# Substitutions in an antibody Fv modelled against ribosomal protein uL22

The binder covers a surface of bacterial large ribosomal subunit protein uL22 where a strand near the N terminus lies beside a helix, with a loop at the margin. The binder is an antibody Fv of 223 residues, made of heavy chain (HC) and light chain (LC) variable domains. All structures and outcomes described here are computed predictions and may not reflect real binding.

Target sequence: MEAIAKARYVRIGPRKLRRIREIVIGNEVNKAIQTLQSLPQKGAKILVKVLKSALSNARQKAGEEKMWKVKNLIIDEGPKLKRYRIAAMGRAVMIRKRTSHITVILEDIEGEK

Starting design: VH: QVQLQESGPGLVKPSETLSLTCTVSGYPVDLFDSHWVRQAPGKGLEWLGVIGITGKPHYNTPFTSRLTISVDTSKNQFSLKLSSVTAADTAVYYCARMEFSDDNHWGQGTLVTVSS VL: EIVLTQSPDFQSVTPKEKVTITCRASQSVSRNLHWYQQKPDQSPKLLIKHASTLVSGIPSRFSGSGSGTDFTLTINSLEAEDAATYYCQQDYNWEYTFGQGTKLEIK

Predicted complex (target, then binder):
């Protein structure tokens, strides 16, 4: 049994999110949330929200009795956003900010209490 | 027991601001995307905009100058403000959680009439 | 903007017949196409998600197919309760759009 949640157009690059992904894959979802909450990165805070969204869906689907693990955390590249920054001599320089799409997949933990 | 419920005035005068609130129960409002959709009498569905879990709104292009969508996490609500309304803004307004990795949830809709 | 064009706009149908509704997108939306049913004075109800996935609790007489630009909703054996307006909707980009709707009437 799976429960899924997505966050689209997240203003954090895919590479930064993929590094955080490795920390939580395979862990029980509440433990994964606690681990991410201890991290200072902006990406960890957003991943906490998406994990909580998936857990909310899991509880709606199967009740609060079941335990869940992080089966997968998929990071896809989204569109780049244009930004301008004031550089030397007062010139504006275009900066392209990366975005990501995040998919969290939870799986129930069978046979464990 | 997910529920969304629209509330607000049913009558708004032309040129004023239409203001609606969606009260959400059964989940925290800031964990899912929150949408507004409207339907003029006898017409089709029109997507207005969304506010995402990061708090950043995205609006349908014709509405970008008039539409504000916001979230109040302390009341578990999200809101719509549409400024400078005309009779063309008369419609049933729906709040929705449009989630395609899981279930969709819609409010029952509230009719707003723009009339002098 | 991604425009969705449904066909037909209206159809009067005899019960137990097969009904086909099409939706054409102005550009590819992959499988990000969903179908709704709306009865008078009710909010829309999701029937099919991601082109072909039947939503839990929806009768199996409903099915969807397609990808890219051409999509089809099928009702294999129409029942009287299926009289409604049907919409396709895409979420391929931020700016969701709906088709103009297809109204089905009995007889």
């Amino acid at each position: 049994m799976e429960a899924i949640a997505k966050a689209r157009y997240v203003r954090i690059g895919p590479r930064k999110l993929r590094r955080i992904r490795e920390i939580v894959i395979g862990n029980e979802v509440n433990k994964a949330i606690q681990t991410l909450q201890s991290l200072p990165q902006k990406g960890a805070k957003i991943l906490v929200k998406v994990l909580k969204s998936a857990l909310s869906n899991a509880r709606q689907k199967a009740g609060e009795e079941k335990m869940w693990k992080v089966k997968n955390l998929i990071i896809d590249e989204g569109p780049k956003l244009k930004r301008y920054r004031i550089a030397a001599m007062g010139r504006a320089v275009m900066i392209r900010k990366r975005t990501s799409h995040i998919t969290v997949i939870l799986e129930d933990i069978e046979g464990e209490k | 027991q997910v529920q969304l419920q629209e509330s607000g005035p049913g009558l708004v005068k032309p040129s004023e601001t239409l203001s609606l609130t969606c009260t959400v129960s059964g989940y925290p409002v800031d964990l899912f995307d929150s949408h507004w959709v409207r339907q003029a009498p006898g017409k089709g569905l029109e997507w207005l905009g969304v506010i995402g879990i990061t708090g950043k709104p995205h609006y349908n292009t014709p509405f970008t100058s008039r539409l504000t969508i916001s979230v109040d996490t302390s009341k578990n609500q999200f809101s719509l403000k549409l400024s400078s309304v005309t009779a063309a803004d008369t419609a049933v307004y729906y709040c929705a959680r449009m989630e395609f990795s899981d279930d969709n949830h819609w409010g029952q809709g509230t009719l707003v009439t723009v009339s002098s | 903007e991604i425009v969705l064009t449904q066909s037909p706009d209206f159809q009067s149908v005899t019960p137990k017949e097969k009904v086909t509704i099409t939706c054409r997108a102005s550009q590819s939306v992959s499988r990000n196409l969903h179908w709704y049913q709306q009865k008078p004075d009710q909010s829309p109800k999701l029937l099919i998600k991601h082109a072909s996935t039947l939503v839990s609790g929806i009768p199996s007489r409903f099915s969807g197919s397609g990808s890219g630009t051409d999509f089809t909703l099928t009702i294999n054996s129409l029942e009287a309760e299926d009289a409604a307006t049907y919409y396709c909707q895409q979420d391929y980009n931020w700016e969701y759009t709906f088709g103009q709707g297809t109204k089905l009437e009995i007889k």

Numbering is sequential along each chain and follows no antibody scheme. Binder residues carry the prefix HC or LC, and unprefixed residues belong to the target. The site takes in the strand from I4 to Y9, the loop just beyond it, and helical residues between I46 and K61. Each design is made from, and compared with, the best design so far, called the incumbent.

## 1. HC F32Y and HC H105Q

HC F32Y adds a hydroxyl to a ring in CDR-H1, and HC H105Q exchanges an imidazole for an amide in CDR-H3. The starting design has no reliable placement on the target, so neither original residue has assignable contacts. The predicted effect on affinity is detrimental. The variant cannot be placed either, which leaves the cause unknown, and the starting design remains the incumbent.

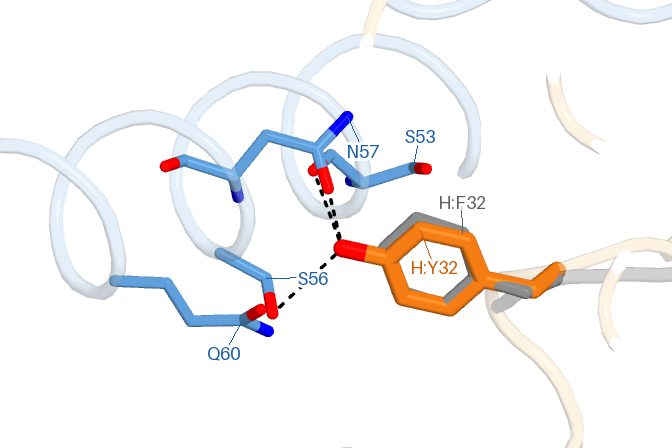
HC F32Y with target S53, S56, N57 and Q60, showing the old side chain in gray, the new one in orange and target residues in blue. Throughout, dashed lines are the polar contacts of just the one model drawn; a bond that most other predictions lack is treated as absent in the text.

## 2. HC S101I

HC S101I replaces a small polar CDR-H3 residue, whose contacts are likewise undefined, with a branched hydrophobic one. Introducing it greatly raises predicted affinity. The complex now takes a well-defined pose, with HC I101 resting against I4 and A5 of the strand. Burying this nonpolar patch probably provides an anchor that serine cannot. This design becomes the incumbent.

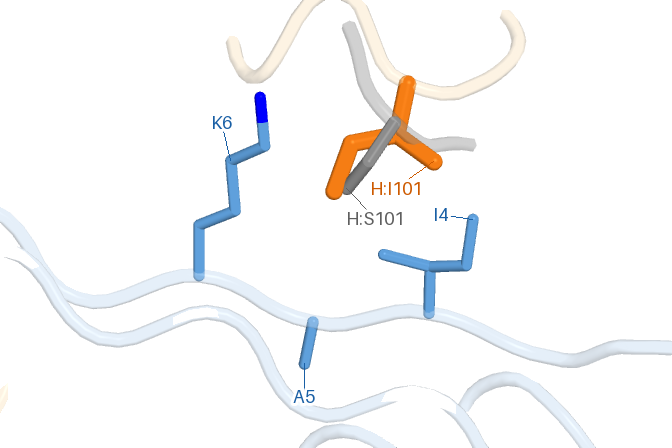
HC S101I with target I4, A5 and K6.

## 3. HC E99D and LC N93S

Both substitutions shorten a polar side chain. HC E99 in CDR-H3 only grazes N57, and LC N93 in CDR-L3 brushes R8 and Y9. The binder bearing the pair is predicted to engage the target far more tightly than the incumbent does.

HC D99 has no persistent target contact, and LC S93 only skims Y9, so the contacts do not explain the gain. Shorter side chains may let the loops settle more easily, but neither substitution can be credited alone. Both are carried forward.

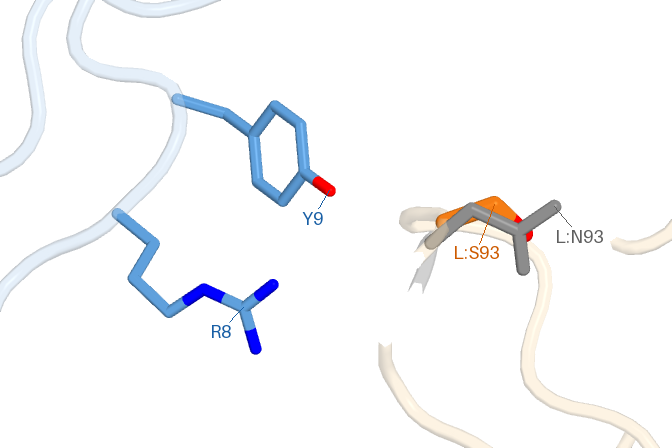
LC N93S with target R8 and Y9.

## 4. HC R97G

HC R97G removes the side chain of a CDR-H3 arginine that hydrogen bonds to N57 on the helix. The effect on modelled binding, judged against the incumbent, is a large reduction. The variant has no dependable pose. Losing the hydrogen bond is a likely cause, and glycine may also loosen the base of the loop. HC R97 is retained.

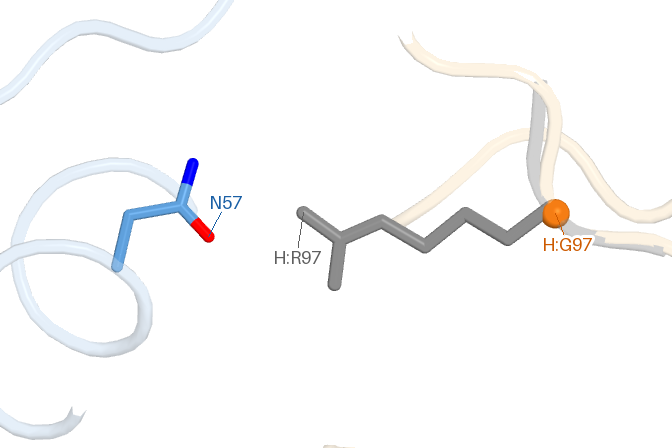
HC R97G with target N57, the variant superposed on the earlier design's pose.

## 5. HC S34W and LC W94D

HC S34 in CDR-H1, which has no stable target contact, becomes tryptophan. LC W94 in CDR-L3, which lies against Y9 and forms a backbone hydrogen bond with it, becomes aspartate. With both in place, the binder is expected to bind much worse.

LC D94 keeps both kinds of contact with Y9, and HC W34 still makes no lasting target contact. Elsewhere, HC Y27 gains packing against Q60 while HC I101 loses A5. The bulk of HC W34 may rearrange the neighbouring loops, although its effect is not isolated. Neither substitution is kept.

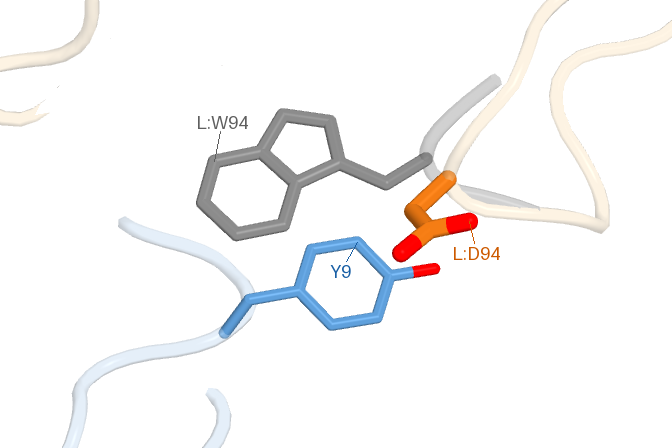
LC W94D with target Y9.

## 6. HC I53R and HC I101L

HC I53 in CDR-H2 sits against A7, K49 and V50, between strand and helix, and makes a backbone hydrogen bond to K49. It becomes arginine, while HC I101, which covers I4, A5 and K6, becomes leucine. In the prediction, the pair is a large loss for binding.

No trustworthy pose remains. Arginine would bring a long cationic side chain into a partly nonpolar site beside K49, and leucine's different branching may fit the strand less well. Either could be responsible, and the incumbent stands.

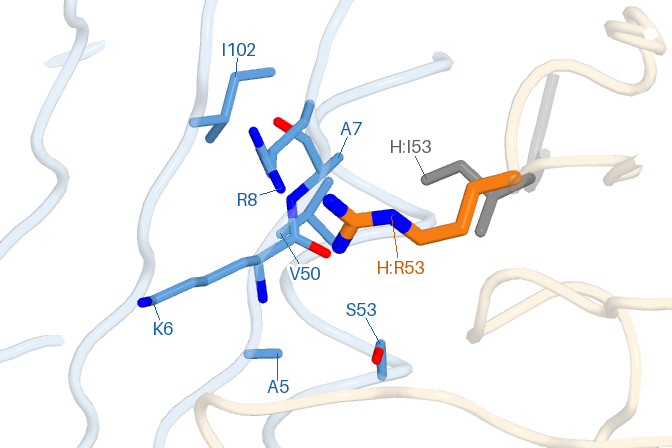
HC I53R superposed on the earlier design's pose, with target residues including A5, A7, R8, V50 and S53.

## 7. HC I101T and LC W94D

HC I101T puts a smaller, more polar residue at the position covering I4, A5 and K6, and LC W94D again replaces the ring against Y9. The expected effect on affinity is detrimental.

HC T101 reaches I4 and K6 but not A5, while LC D94 preserves the packing and backbone hydrogen bond with Y9. Reduced nonpolar coverage of the strand is a plausible cause, though the aspartate may contribute. Both substitutions are set aside.

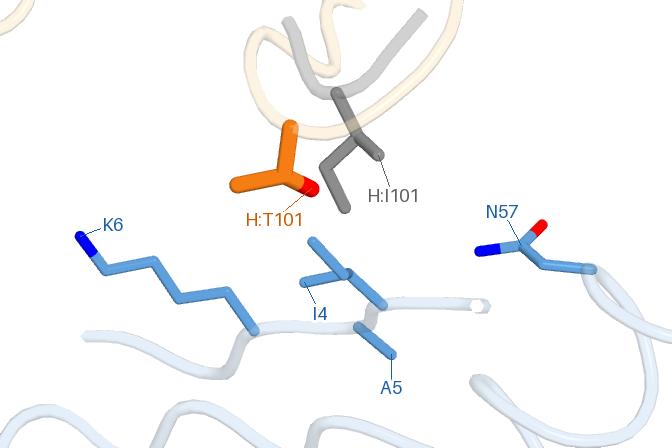
HC I101T with target I4, A5, K6 and N57.

## 8. HC L31M

HC L31 in CDR-H1 lies along the helix against K49, K52 and S53, with a backbone hydrogen bond to S53. Introducing HC L31M sharply lowers predicted affinity, and the binder can no longer be placed with confidence. Methionine is also hydrophobic, but it is longer, unbranched and more flexible, which suggests that this site depends on leucine's shape. The leucine stays.

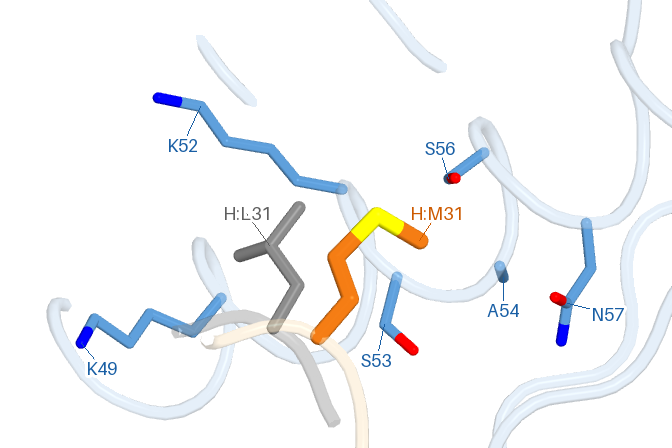
HC L31M superposed on the earlier design's pose, with target residues including K49, K52 and S53.

## 9. LC Y92F

LC Y92F removes the hydroxyl from a CDR-L3 tyrosine that makes a backbone hydrogen bond to target Y9. The binder bearing it is predicted to engage the target far less tightly than the incumbent does.

The pose shifts, and LC F92 makes its backbone hydrogen bond to Q34 instead. The original contact does not readily explain why the hydroxyl matters; it may help hold the loop in shape. The substitution is not kept.

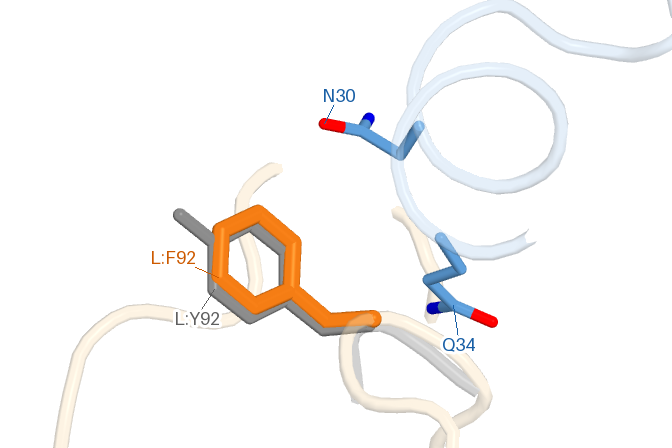
LC Y92F with target N30 and Q34, the old binder superposed on the new pose.

## 10. HC I101W and LC D91A

HC I101W places a large ring at the position contacting I4, A5 and K6. LC D91A removes the charge from a CDR-L3 residue that forms a salt bridge and a backbone hydrogen bond with R8. Their effect on computed binding, judged against the incumbent, is a large reduction.

The pose becomes uncertain. Alanine cannot pair with the charge of R8, and tryptophan may be too bulky against the strand, but the contributions cannot be separated. The incumbent is unchanged.

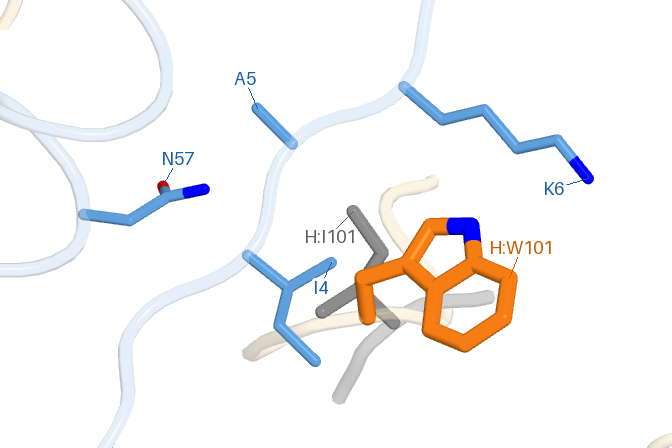
HC I101W with target I4, A5, K6 and N57.

## 11. HC R97Y

HC R97Y exchanges the arginine that hydrogen bonds to N57 for an aromatic residue. With it in place, the binder is expected to bind much worse, and no reliable pose emerges. Since glycine fares similarly, bulk alone seems insufficient here. The reach, charge or bonding geometry of arginine probably matters, and HC R97 is again retained.

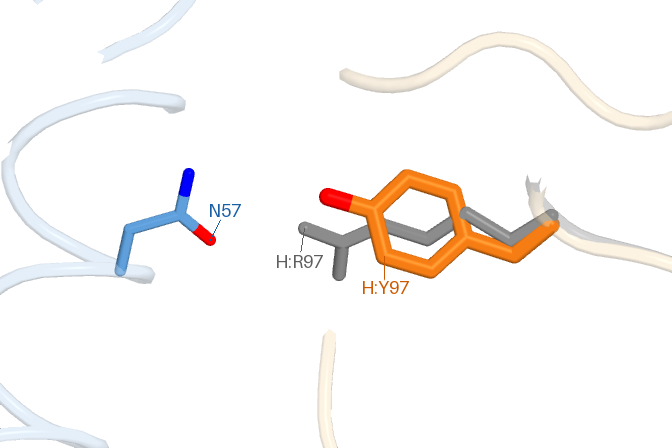
HC R97Y with target N57, the variant superposed on the earlier design's pose.

## 12. HC I53D

HC I53D puts a carboxylate in place of the isoleucine lying against A7, K49 and V50. As modelled, this is a large loss for binding, and the variant has no well-defined placement. Although K49 offers a positive charge nearby, the cost of stripping water from an acid beside A7 and V50 probably outweighs any attraction. HC I53 stays.

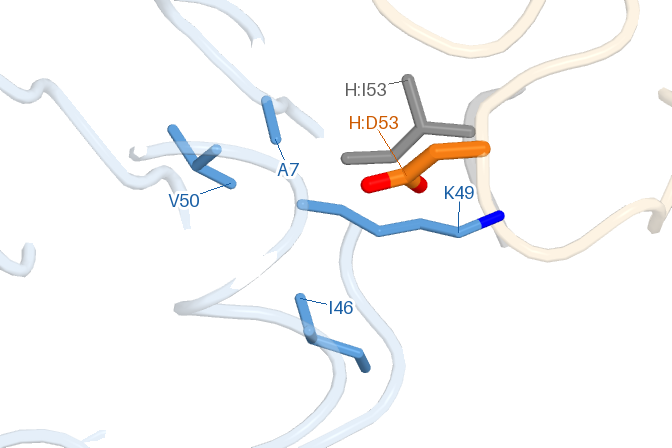
HC I53D superposed on the earlier design's pose, with target A7, I46, K49 and V50.

## 13. LC S93T

LC S93T adds a methyl group to a residue in only marginal contact with Y9. No appreciable effect on affinity is expected. LC T93 brushes R8 and Y9 without engaging either firmly, so the position appears to have room for the methyl but little use for it. The incumbent keeps its serine.

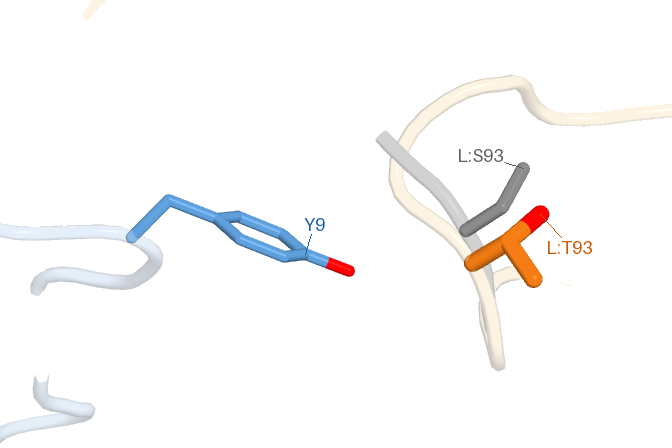
LC S93T with target Y9.

## 14. HC F32Y

HC F32Y now appears alone, in a design where the phenylalanine ring rests on S53, S56 and N57. Introducing it greatly lowers predicted affinity.

HC Y32 hydrogen bonds to S56, N57 and Q60 and still lies against S56 and N57. However, the pose shifts, HC L31 loses its packing with K49, and HC R97 loses its hydrogen bond to N57. Accommodating the hydroxyl seems to pull the binder out of register, so that the new polar contacts come at the expense of existing ones. HC F32 is retained.

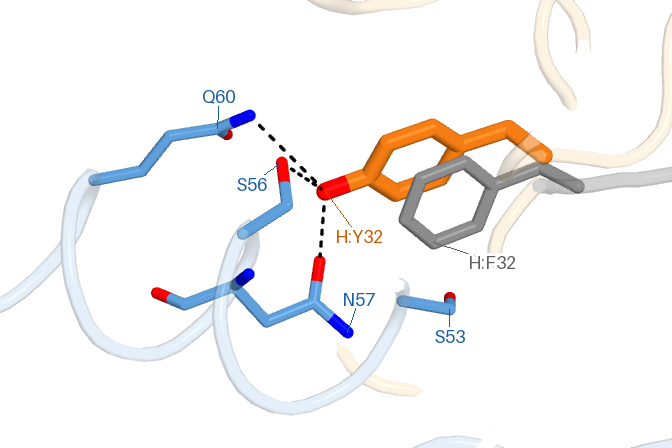
HC F32Y with target S53, S56, N57 and Q60.

## 15. HC K56E

HC K56E reverses the charge of a CDR-H2 lysine that sits close to R11, a positively charged residue in the target loop. The binder bearing it is predicted to engage the target more tightly than the incumbent does. HC E56 lies against R11 and forms a salt bridge with it, so the gain probably comes from turning repulsion into attraction. This design becomes the incumbent.

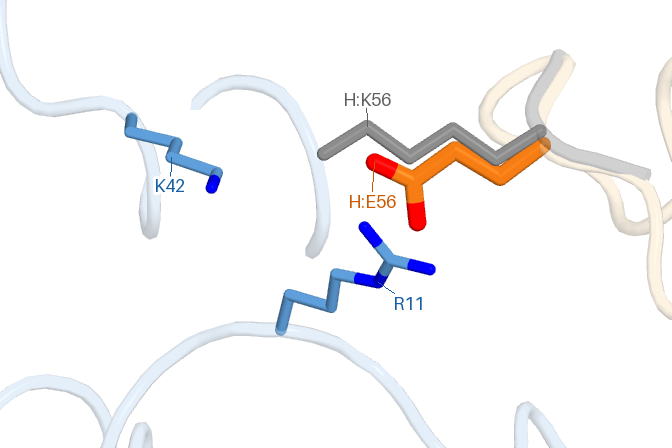
HC K56E with target R11 and K42.

## 16. HC D103G

HC D103G removes an acidic CDR-H3 side chain that has no persistent target contact. The effect on predicted binding, judged against the incumbent, is a reduction. The glycine makes no stable contact either, but nearby HC I101 gains K6 and loses A5. This suggests an indirect effect, with the aspartate helping to shape the loop that presents the isoleucine. HC D103 stays.

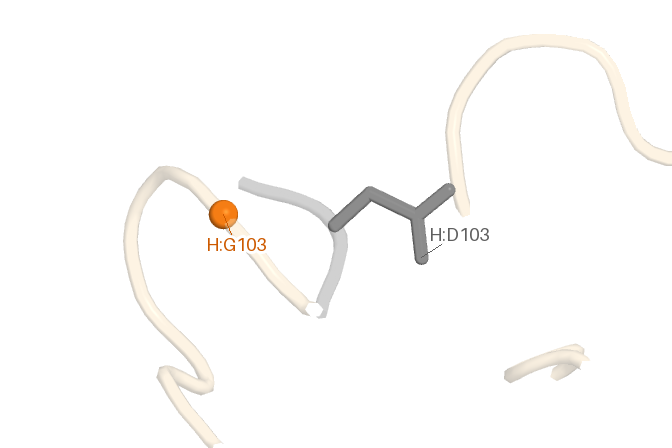
HC D103G, with no target residue close enough to be drawn.

## 17. HC F32T

HC F32T replaces the ring spanning S53, S56 and N57 with a short, branched side chain. With it in place, the binder is expected to bind much worse. HC T32 only grazes S53, and new packing between HC I101 and K6 does not compensate. Threonine is probably too small to cover this face of the helix, whereas tyrosine has the size but alters the pose. The phenylalanine is kept.

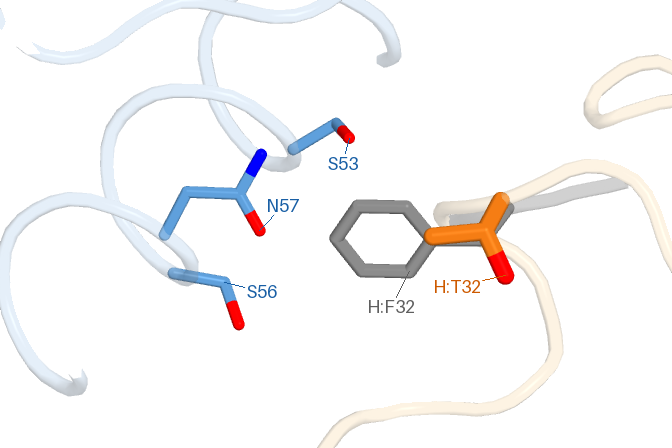
HC F32T with target S53, S56 and N57.

## 18. LC W94I

LC W94I substitutes an aliphatic residue for the tryptophan that lies against Y9 and shares a backbone hydrogen bond with it. In the prediction, the change is essentially neutral for binding. LC I94 maintains both interactions, which suggests that the indole ring is dispensable. The incumbent stands.

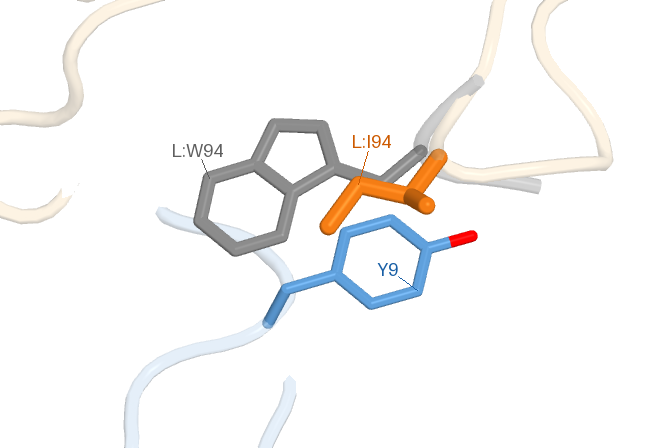
LC W94I with target Y9.

## The best design and what the target favors

Design 15 is the best overall and is predicted to bind far better than the starting design. It carries HC K56E, HC E99D, HC S101I and LC N93S, and its interface is modelled with confidence.

Final design: VH: QVQLQESGPGLVKPSETLSLTCTVSGYPVDLFDSHWVRQAPGKGLEWLGVIGITGEPHYNTPFTSRLTISVDTSKNQFSLKLSSVTAADTAVYYCARMDFIDDNHWGQGTLVTVSS VL: EIVLTQSPDFQSVTPKEKVTITCRASQSVSRNLHWYQQKPDQSPKLLIKHASTLVSGIPSRFSGSGSGTDFTLTINSLEAEDAATYYCQQDYSWEYTFGQGTKLEIK

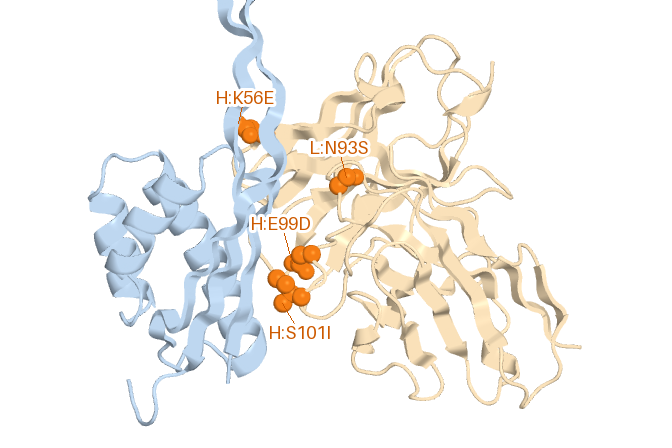
The whole final complex, with the target in pale blue, the binder in pale orange and side chains that differ from the start as orange spheres.

The predictions favor hydrophobic side chains of particular shapes at the centre of the site: leucine at HC 31 and phenylalanine at HC 32 along the helix, isoleucine at HC 53 between helix and strand, and isoleucine at HC 101 over I4 and A5. Around these, they favor acids facing the target's basic residues, with HC E56 paired to R11, LC D91 to R8 and HC D30 to K49, although only the first pairing is tested in isolation. Arginine is preferred at HC 97, where it hydrogen bonds to N57.

Backbone hydrogen bonds also link HC G26 to Q60, and LC Y92 and LC W94 to Y9. Tyrosine is favored at LC 92, whereas LC 93 accepts serine or threonine and LC 94 accepts tryptophan or isoleucine.

The predictions disfavor an acid, and possibly any charge, at HC 53, a small residue at HC 32, and glycine at HC 97 or HC 103. They also argue against assuming that a similar side chain is a safe replacement on this surface, since HC L31M, HC F32Y and LC Y92F each carry a large cost in predicted binding.